Interviewer: Let's start with the target, an NHLP leader peptide family natural product from Acidobacteriota: MVSERAFNEILLEILKDPDLKVVFEGNPRGFLRQRGIVVPDDVELRVHEDTARLRHIVIPYLEGPPPATVEELEERLARSASFA
And this is the starting binder, a minibinder of 89 residues: NKRLEILLKNKSKKQRKIFKKYEKEGEEKFTDEEDRNLFTAVFYRMAKLSNKEREKLLSKLEKLAKNDKIFDRVFNFLKKMQKKLAKAA

Structure prediction before any mutation:
Amino acid sequence: MVSERAFNEILLEILKDPDLKVVFEGNPRGFLRQRGIVVPDDVELRVHEDTARLRHIVIPYLEGPPPATVEELEERLARSASFA
Amino acid sequence: NKRLEILLKNKSKKQRKIFKKYEKEGEEKFTDEEDRNLFTAVFYRMAKLSNKEREKLLSKLEKLAKNDKIFDRVFNFLKKMQKKLAKAA
Repeated sequence: MVSERAFNEILLEILKDPDLKVVFEGNPRGFLRQRGIVVPDDVELRVHEDTARLRHIVIPYLEGPPPATVEELEERLARSASFA
Repeated sequence: NKRLEILLKNKSKKQRKIFKKYEKEGEEKFTDEEDRNLFTAVFYRMAKLSNKEREKLLSKLEKLAKNDKIFDRVFNFLKKMQKKLAKAA
């Protein structure tokens, strides 16, 4: 599980360095492993980059029944790691 | 490969030959998903870069390779390619 701050530090690093961004896009699992962040092998990681003209809308995976309210949704998302 | 030809149109004949050789050899060598995706991403980045820029990229990859066998294998392969590209410049 990765905290929001730890993930944002990674994002900041790759936004500042196009070379590291390419490495992260090519092998996100290995990039995270280097920083002590282990993603389970049965979880696939895909990196998608937004541009001014292309935005990715992510539909979250939530275990169990769908939330009944926006407030419940927000609570469940707040407990999720940034990309787990 | 049409993508590689586009990226290499401003490279010398010697350099184009080196890139084509290492593309084929790399695709044959790196068959596991993690290795292949890393190789592909960095290889095509290197095809866009100057000699100096490729050296900077490889120094960053070298740091990642110290404690990771996948990064190490890909780094060593691409380092060999860069050595030949630098001699052909």
Where on the target does it sit?

Designer: On two target helices and the turn between them. One stretch, from Asp17 to Gly26, offers acids (Asp17, Asp19, Glu25) and greasy side chains (Leu20, Val22, Val23). After Asn27 comes a stretch from Arg29 to Arg35, rich in arginine, with Phe31 and Gln34. The binder covers this with its helices 3, 4 and 5. On helix 3, Glu34 bonds to Asn27 and Arg33, Leu38 rests on Val23 and Asn27, and Arg45 pairs with Asp19. On helix 4, Leu57 touches Asp19, Lys60 pairs with Asp17 and Asp19, and Leu64 meets Gln34. Beyond them, Asp68 pairs with Arg33, and Phe71 covers Val23, Asn27 and Gly30. All of this is computed, structures and binding outcomes alike; nothing here is measured, and any of it may be wrong.

Interviewer: Does p.Gln15Glu/p.Asn37Lys/p.Arg45His reduce how well the binder holds onto the target?

Designer: No, the predicted hold is about the same, so the starting design remains the best design so far. Gln15, on helix 2, has no steady target contact before or after. On helix 3, residue 37 only grazes Gly26, and as lysine also Leu45 of the target. Arg45 loses its salt bridge with Asp19, but His45 hydrogen-bonds to Asp19 and still rests on Val22, which may be why little changes.

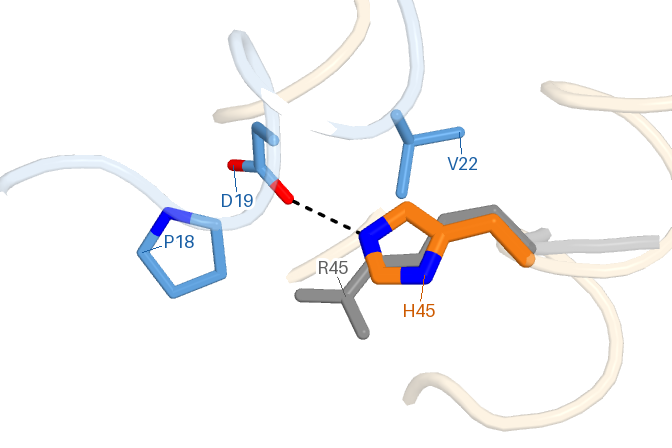
Close-up of p.Arg45His, old side chain gray and new one orange, with target residues Pro18, Asp19 and Val22 in blue. Dashes in these pictures mark polar contacts in a single prediction; some don't hold up in repeat predictions, and the text doesn't count them.

Interviewer: Could p.Leu38Phe/p.Leu61His/p.Ile70Val give the binder a tighter hold on the target?

Designer: No, a much looser one is predicted, and the starting design stays in front. Leu38 lies against Val23 and Asn27, and its backbone bonds with that of Gly26. Leu61 on helix 4 and Ile70 on helix 5 make only light contact, with Val23 and with Asn27 and Arg33. The variant has no reliably modelled placement, so its new contacts can't be read. Phenylalanine's extra bulk at 38 may be a poor fit, but the three replacements can't be separated.

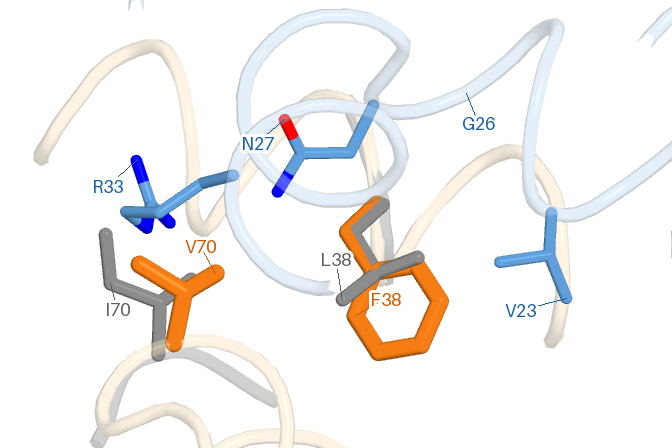
Close-up of p.Leu38Phe and p.Ile70Val, laid onto the earlier design's pose, with target residues Val23, Gly26, Asn27 and Arg33.

Interviewer: Following p.Ile70Thr, how does the binder compare with the best design so far?

Designer: It is predicted to bind comparably, and the starting design is kept. Thr70 brushes Asn27 and Arg33 on the target just as Ile70 does, while the neighbouring Phe71 picks up contact with Gln34. With so light a touch, swapping a greasy side chain for a more polar one probably costs little here.

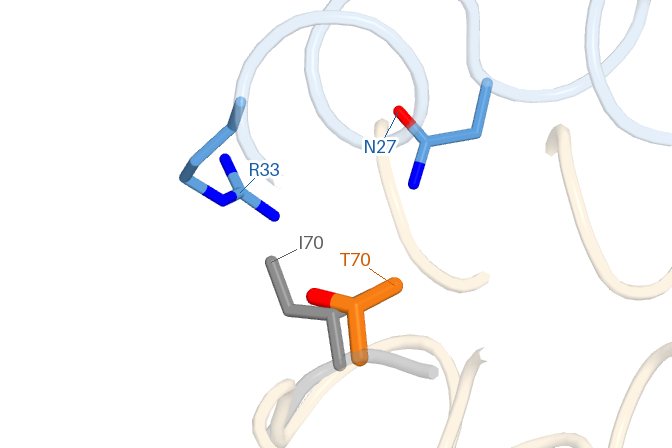
Close-up of p.Ile70Thr, with target residues Asn27 and Arg33.

Interviewer: Predict the consequence of p.Asn37Gln/p.Leu64Tyr/p.Asp68Glu for target engagement.

Designer: Probably much weaker engagement, so the starting design is still the one to build on. Asn37 contributes only a slight contact with Gly26. Leu64, on helix 4, rests on Gln34 and bonds to it through its backbone, and Asp68, in the loop before helix 5, pairs with Arg33. The model can't settle on a position for this variant. Glu68 keeps the negative charge, so the larger, more polar Tyr64 is one suspect, though the trio doesn't isolate it.

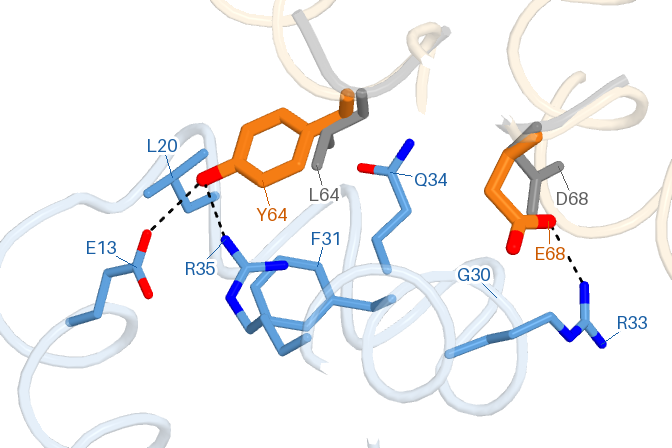
Close-up of p.Leu64Tyr and p.Asp68Glu, with the target residues around them, including Phe31, Arg33 and Gln34.

Interviewer: If p.Glu34Leu/p.Leu57Thr/p.Asp68Leu went into the binder, would the complex be more or less stable?

Designer: Far less stable, according to the prediction, and the starting design holds its place. Glu34 and Asp68 both pair with the target's Arg33, and Leu57 lies on Asp19. No trustworthy interface emerges with the replacements in. Leucine at 68 has no charge to offer Arg33, which may contribute, but the shares of the three are unknown.

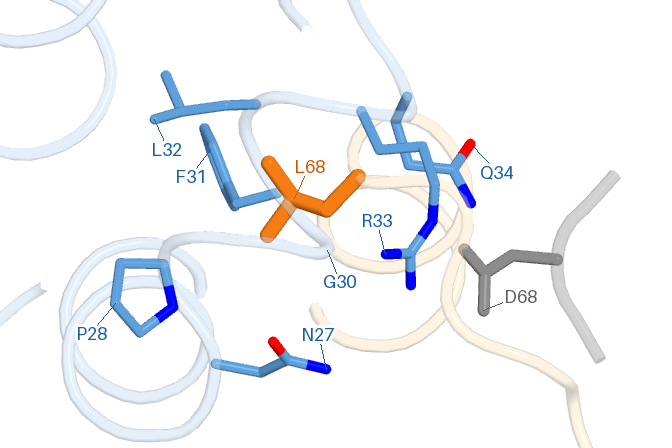
Close-up of p.Asp68Leu, laid onto the earlier design's pose, with target residues including Asn27, Phe31, Arg33 and Gln34.

Interviewer: Tell me if p.Asn67Gly compromises binding.

Designer: Yes, badly, by the prediction, and the starting design is retained. That is striking, because residue 67, in the loop between helices 4 and 5, has no steady target contact either way. The one listed loss is elsewhere: Lys60 no longer lies against Asp17. Glycine, having no side chain, may leave the loop too free, but the contacts alone don't account for so large a drop.

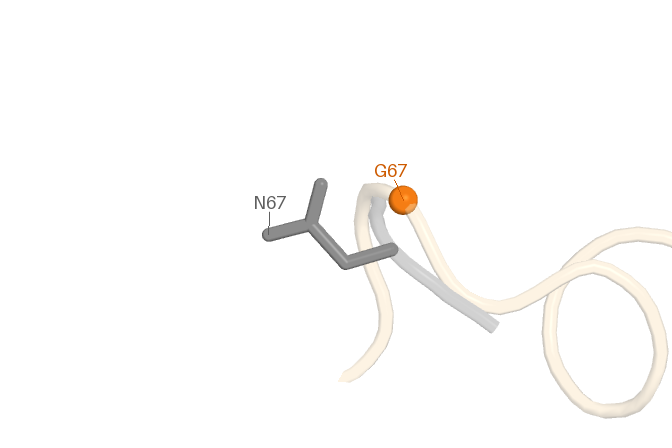
Close-up of p.Asn67Gly, with no target residue near enough to be drawn.

Interviewer: Does p.Glu34Lys/p.Asn37Asp/p.Phe71Asn reduce how well the binder holds onto the target?

Designer: Yes, the predicted hold is greatly reduced, and the starting design carries on. Glu34 bonds to Asn27 and Arg33, Asn37 skims Gly26, and Phe71, on helix 5, covers Val23, Asn27 and Gly30. The variant's own pose is too uncertain to interpret. Asn71 is small and polar where a broad greasy ring sat, a plausible cause, but all three changes arrive together.

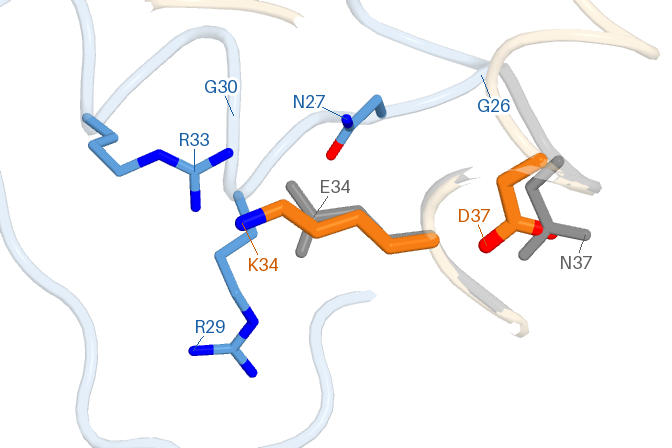
Close-up of p.Glu34Lys and p.Asn37Asp, laid onto the earlier design's pose, with target residues Gly26, Asn27, Arg29, Gly30 and Arg33.

Interviewer: Could p.Leu38Gln/p.Arg45Phe/p.Leu49Asn give the binder a tighter hold?

Designer: No, a far looser hold is expected, so the starting design is unchanged. Leu38 touches Val23 and Asn27, Arg45 holds Asp19 and rests on Val22, and Leu49, in the loop after helix 3, only just reaches Asp19. Where the new side chains land is unclear. Phe45 can't hydrogen-bond to Asp19 through its side chain, as His45 does, and that may matter. Polar Gln38 is an equally open suspect.

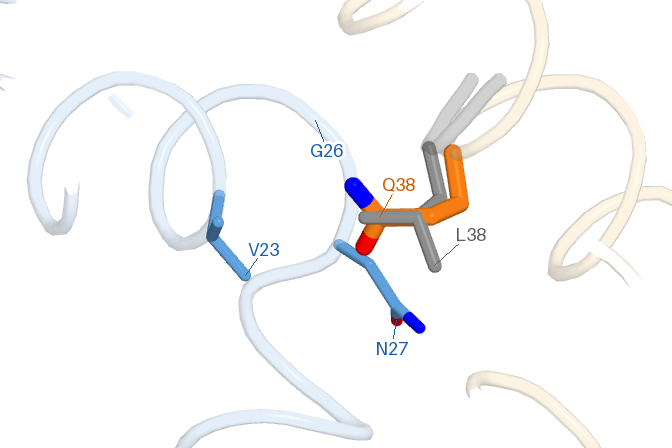
Close-up of p.Leu38Gln, with target residues Val23, Gly26 and Asn27.

Interviewer: How does the binder compare with the best design so far following p.Glu34Arg/p.Leu38Met/p.Phe71Tyr?

Designer: It is predicted to bind far worse, and the starting design remains the reference. These positions face Asn27 and Arg33, then Val23 and Asn27, then Val23, Asn27 and Gly30. Again the modelled pose is too doubtful to yield contacts. Tyr71 keeps the ring but adds a polar hydroxyl in a largely greasy spot, which might hurt; nothing here separates it from the other two.

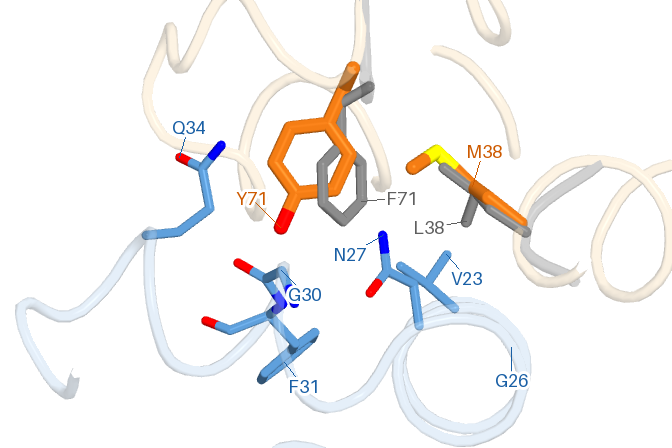
Close-up of p.Phe71Tyr and p.Leu38Met, laid onto the earlier design's pose, with target residues including Val23, Gly26, Asn27 and Phe31.

Interviewer: Predict the consequence of p.Glu34Lys, on its own, for target engagement.

Designer: Probably stronger engagement, and this variant becomes the best design so far. The local contacts don't explain it: Glu34 gives up its bonds to Asn27 and Arg33, and Lys34 ends up near Arg29, a like charge. The gains lie elsewhere, with Leu38 now reaching Gly26 and Phe71 reaching Phe31. It also recasts the earlier trio containing this same replacement: its predicted failure more likely stems from Asp37, Asn71 or the combination.

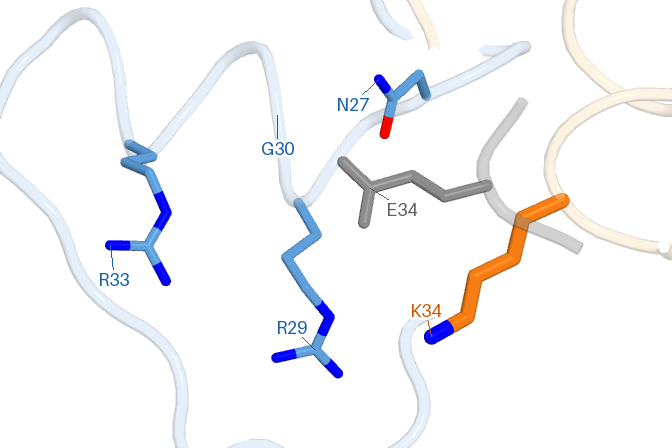
Close-up of p.Glu34Lys, with target residues Asn27, Arg29, Gly30 and Arg33.

Interviewer: If p.Ala89Ser went into that design, would the complex be more or less stable?

Designer: About equally stable, by the prediction, so the Lys34 design stays as it is. Residue 89 is the binder's last, and neither alanine nor serine has a steady contact with the target. A small change away from the interface probably has little to act on.

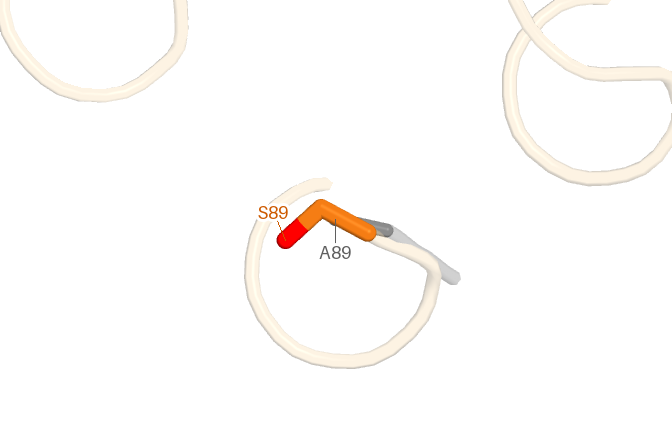
Close-up of p.Ala89Ser, with no target residue near enough to be drawn.

Interviewer: Tell me if p.Glu27Leu compromises binding.

Designer: No, predicted binding is essentially intact, and the Lys34 design is kept. Residue 27 is on helix 2, away from the target, and has no steady contact with it before or after. Even trading a charge for a greasy side chain appears to matter little there for binding.

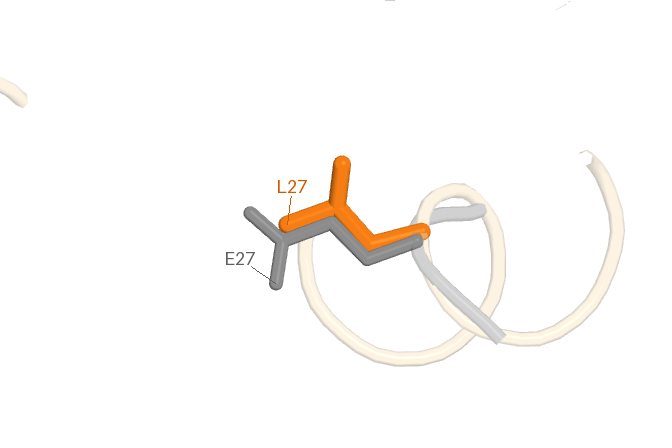
Close-up of p.Glu27Leu, with no target residue near enough to be drawn.

Interviewer: Does p.Ala41Leu/p.Leu61Gln/p.Leu64Glu reduce how well the binder holds on?

Designer: Yes, very much so in the prediction, and the Lys34 design stands. Ala41, on helix 3, lightly meets Val22 and Gly26, and Leu61 lightly meets Val23. Leu64 does more, resting on Val23 and Gln34 with a backbone bond to Gln34. The variant's interface can't be modelled dependably. Glu64 would put a charge beside greasy Val23, a likely but unproven part of the problem.

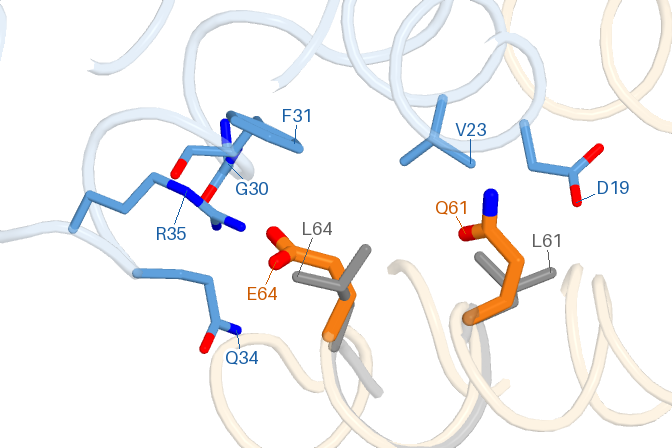
Close-up of p.Leu64Glu and p.Leu61Gln, laid onto the earlier design's pose, with target residues including Val23, Phe31 and Gln34.

Interviewer: Could p.Lys34Thr/p.Ile70Ser/p.Phe71Leu give a tighter hold?

Designer: No, a much looser one is predicted, leaving the Lys34 design in place. Lys34 sits near Arg29, Ile70 grazes Asn27, and Phe71 covers Val23, Asn27, Gly30 and Phe31. The replacements have no dependable modelled position. Leu71 is greasy but lacks the aromatic ring, which may be the main loss, though the other two changes could share in it.

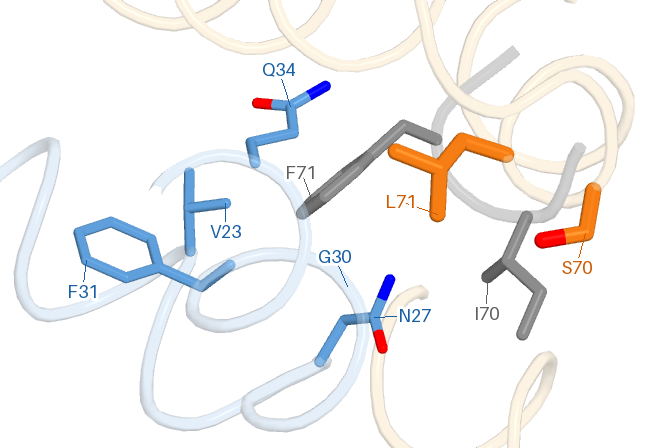
Close-up of p.Phe71Leu and p.Ile70Ser, with target residues Val23, Asn27, Gly30, Phe31 and Gln34.

Interviewer: Following p.Asn37Leu/p.Ala41Lys/p.Arg45Tyr, how does the binder compare with the best design so far?

Designer: It is predicted to bind better, and all three replacements are carried forward. They line one side of helix 3. Leu37 settles against Gly26, which Asn37 only grazed. Lys41 reaches Glu25 as well as Gly26. Tyr45 gives up arginine's salt bridge with Asp19 but hydrogen-bonds to that residue's side chain and backbone, and touches Pro18 and Val22. Leu64 also gains Phe31. Tyrosine's mix of ring and hydroxyl probably suits this spot, but credit can't be divided among the three.

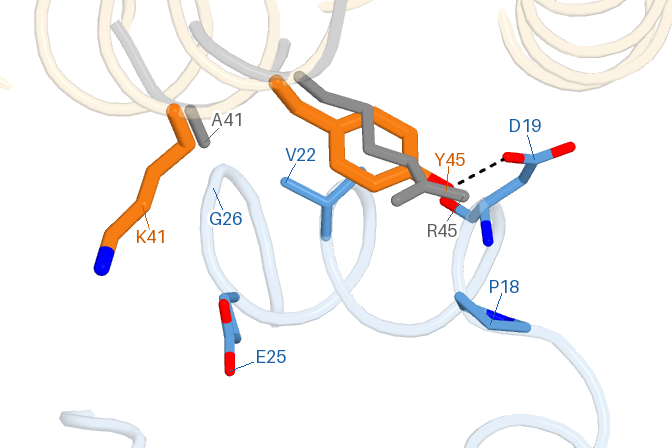
Close-up of p.Arg45Tyr and p.Ala41Lys, with target residues Pro18, Asp19, Val22, Glu25 and Gly26.

Interviewer: Predict the consequence of p.Phe71Trp for target engagement.

Designer: Probably much weaker engagement, so the design with Leu37, Lys41 and Tyr45 stays ahead. Trp71 actually touches more of the target, adding Val23 and Gln34 to Asn27, Gly30 and Phe31. Meanwhile Lys60 loses Leu20 and Leu64 loses Phe31. The larger ring may crowd its neighbours out of place.

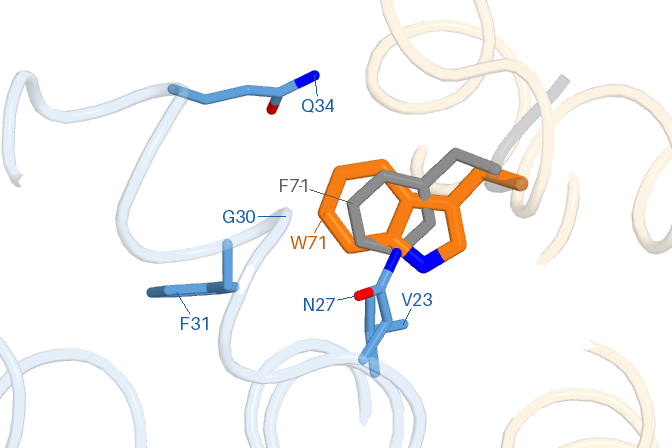
Close-up of p.Phe71Trp, with target residues Val23, Asn27, Gly30, Phe31 and Gln34.

Interviewer: Which design finishes as the best, and how does it differ from the start?

Designer: The one carrying p.Glu34Lys/p.Asn37Leu/p.Ala41Lys/p.Arg45Tyr, predicted to bind far better than the start. Its sequence is: NKRLEILLKNKSKKQRKIFKKYEKEGEEKFTDEKDRLLFTKVFYYMAKLSNKEREKLLSKLEKLAKNDKIFDRVFNFLKKMQKKLAKAA

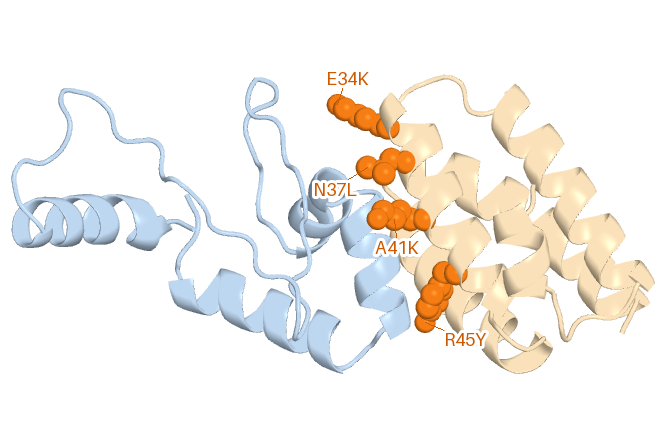
The whole final complex, target pale blue and binder pale orange, with the side chains that differ from the start as orange spheres.

Interviewer: So what does this target want from a binder?

Designer: The predictions favor a helix 3 that fits closely along Val22 to Asn27. Leucine at 38 is the safest choice, since every variant replacing it fares far worse, though always in company. Leucine at 37 and lysine at 41, near Gly26 and Glu25, belong to a favorable trio. Position 45 seems to want a side chain that can bond to Asp19: arginine, histidine and tyrosine all serve, with tyrosine in the best design, while phenylalanine appears only in a failed trio. At 34, lysine beats glutamate on its own, for reasons the contacts leave open.

On helix 4, keep Lys60 facing Asp17 and Asp19, and keep leucine at 57 and 64, the latter against Val23, Phe31 and Gln34. Asp68 is worth keeping for Arg33. The evidence on 57, 64 and 68 comes only from combined changes, and Lys60 is never replaced.

Phe71 has the strongest case. Tryptophan fails there by itself, and asparagine, tyrosine and leucine fail in combinations, so avoid both trimming that ring and enlarging it. Avoid glycine at 67 too, even though that residue doesn't touch the target. By contrast, Thr70, Ser89 and Leu27 change little, so effort is better spent at the interface and on the loop that supports it.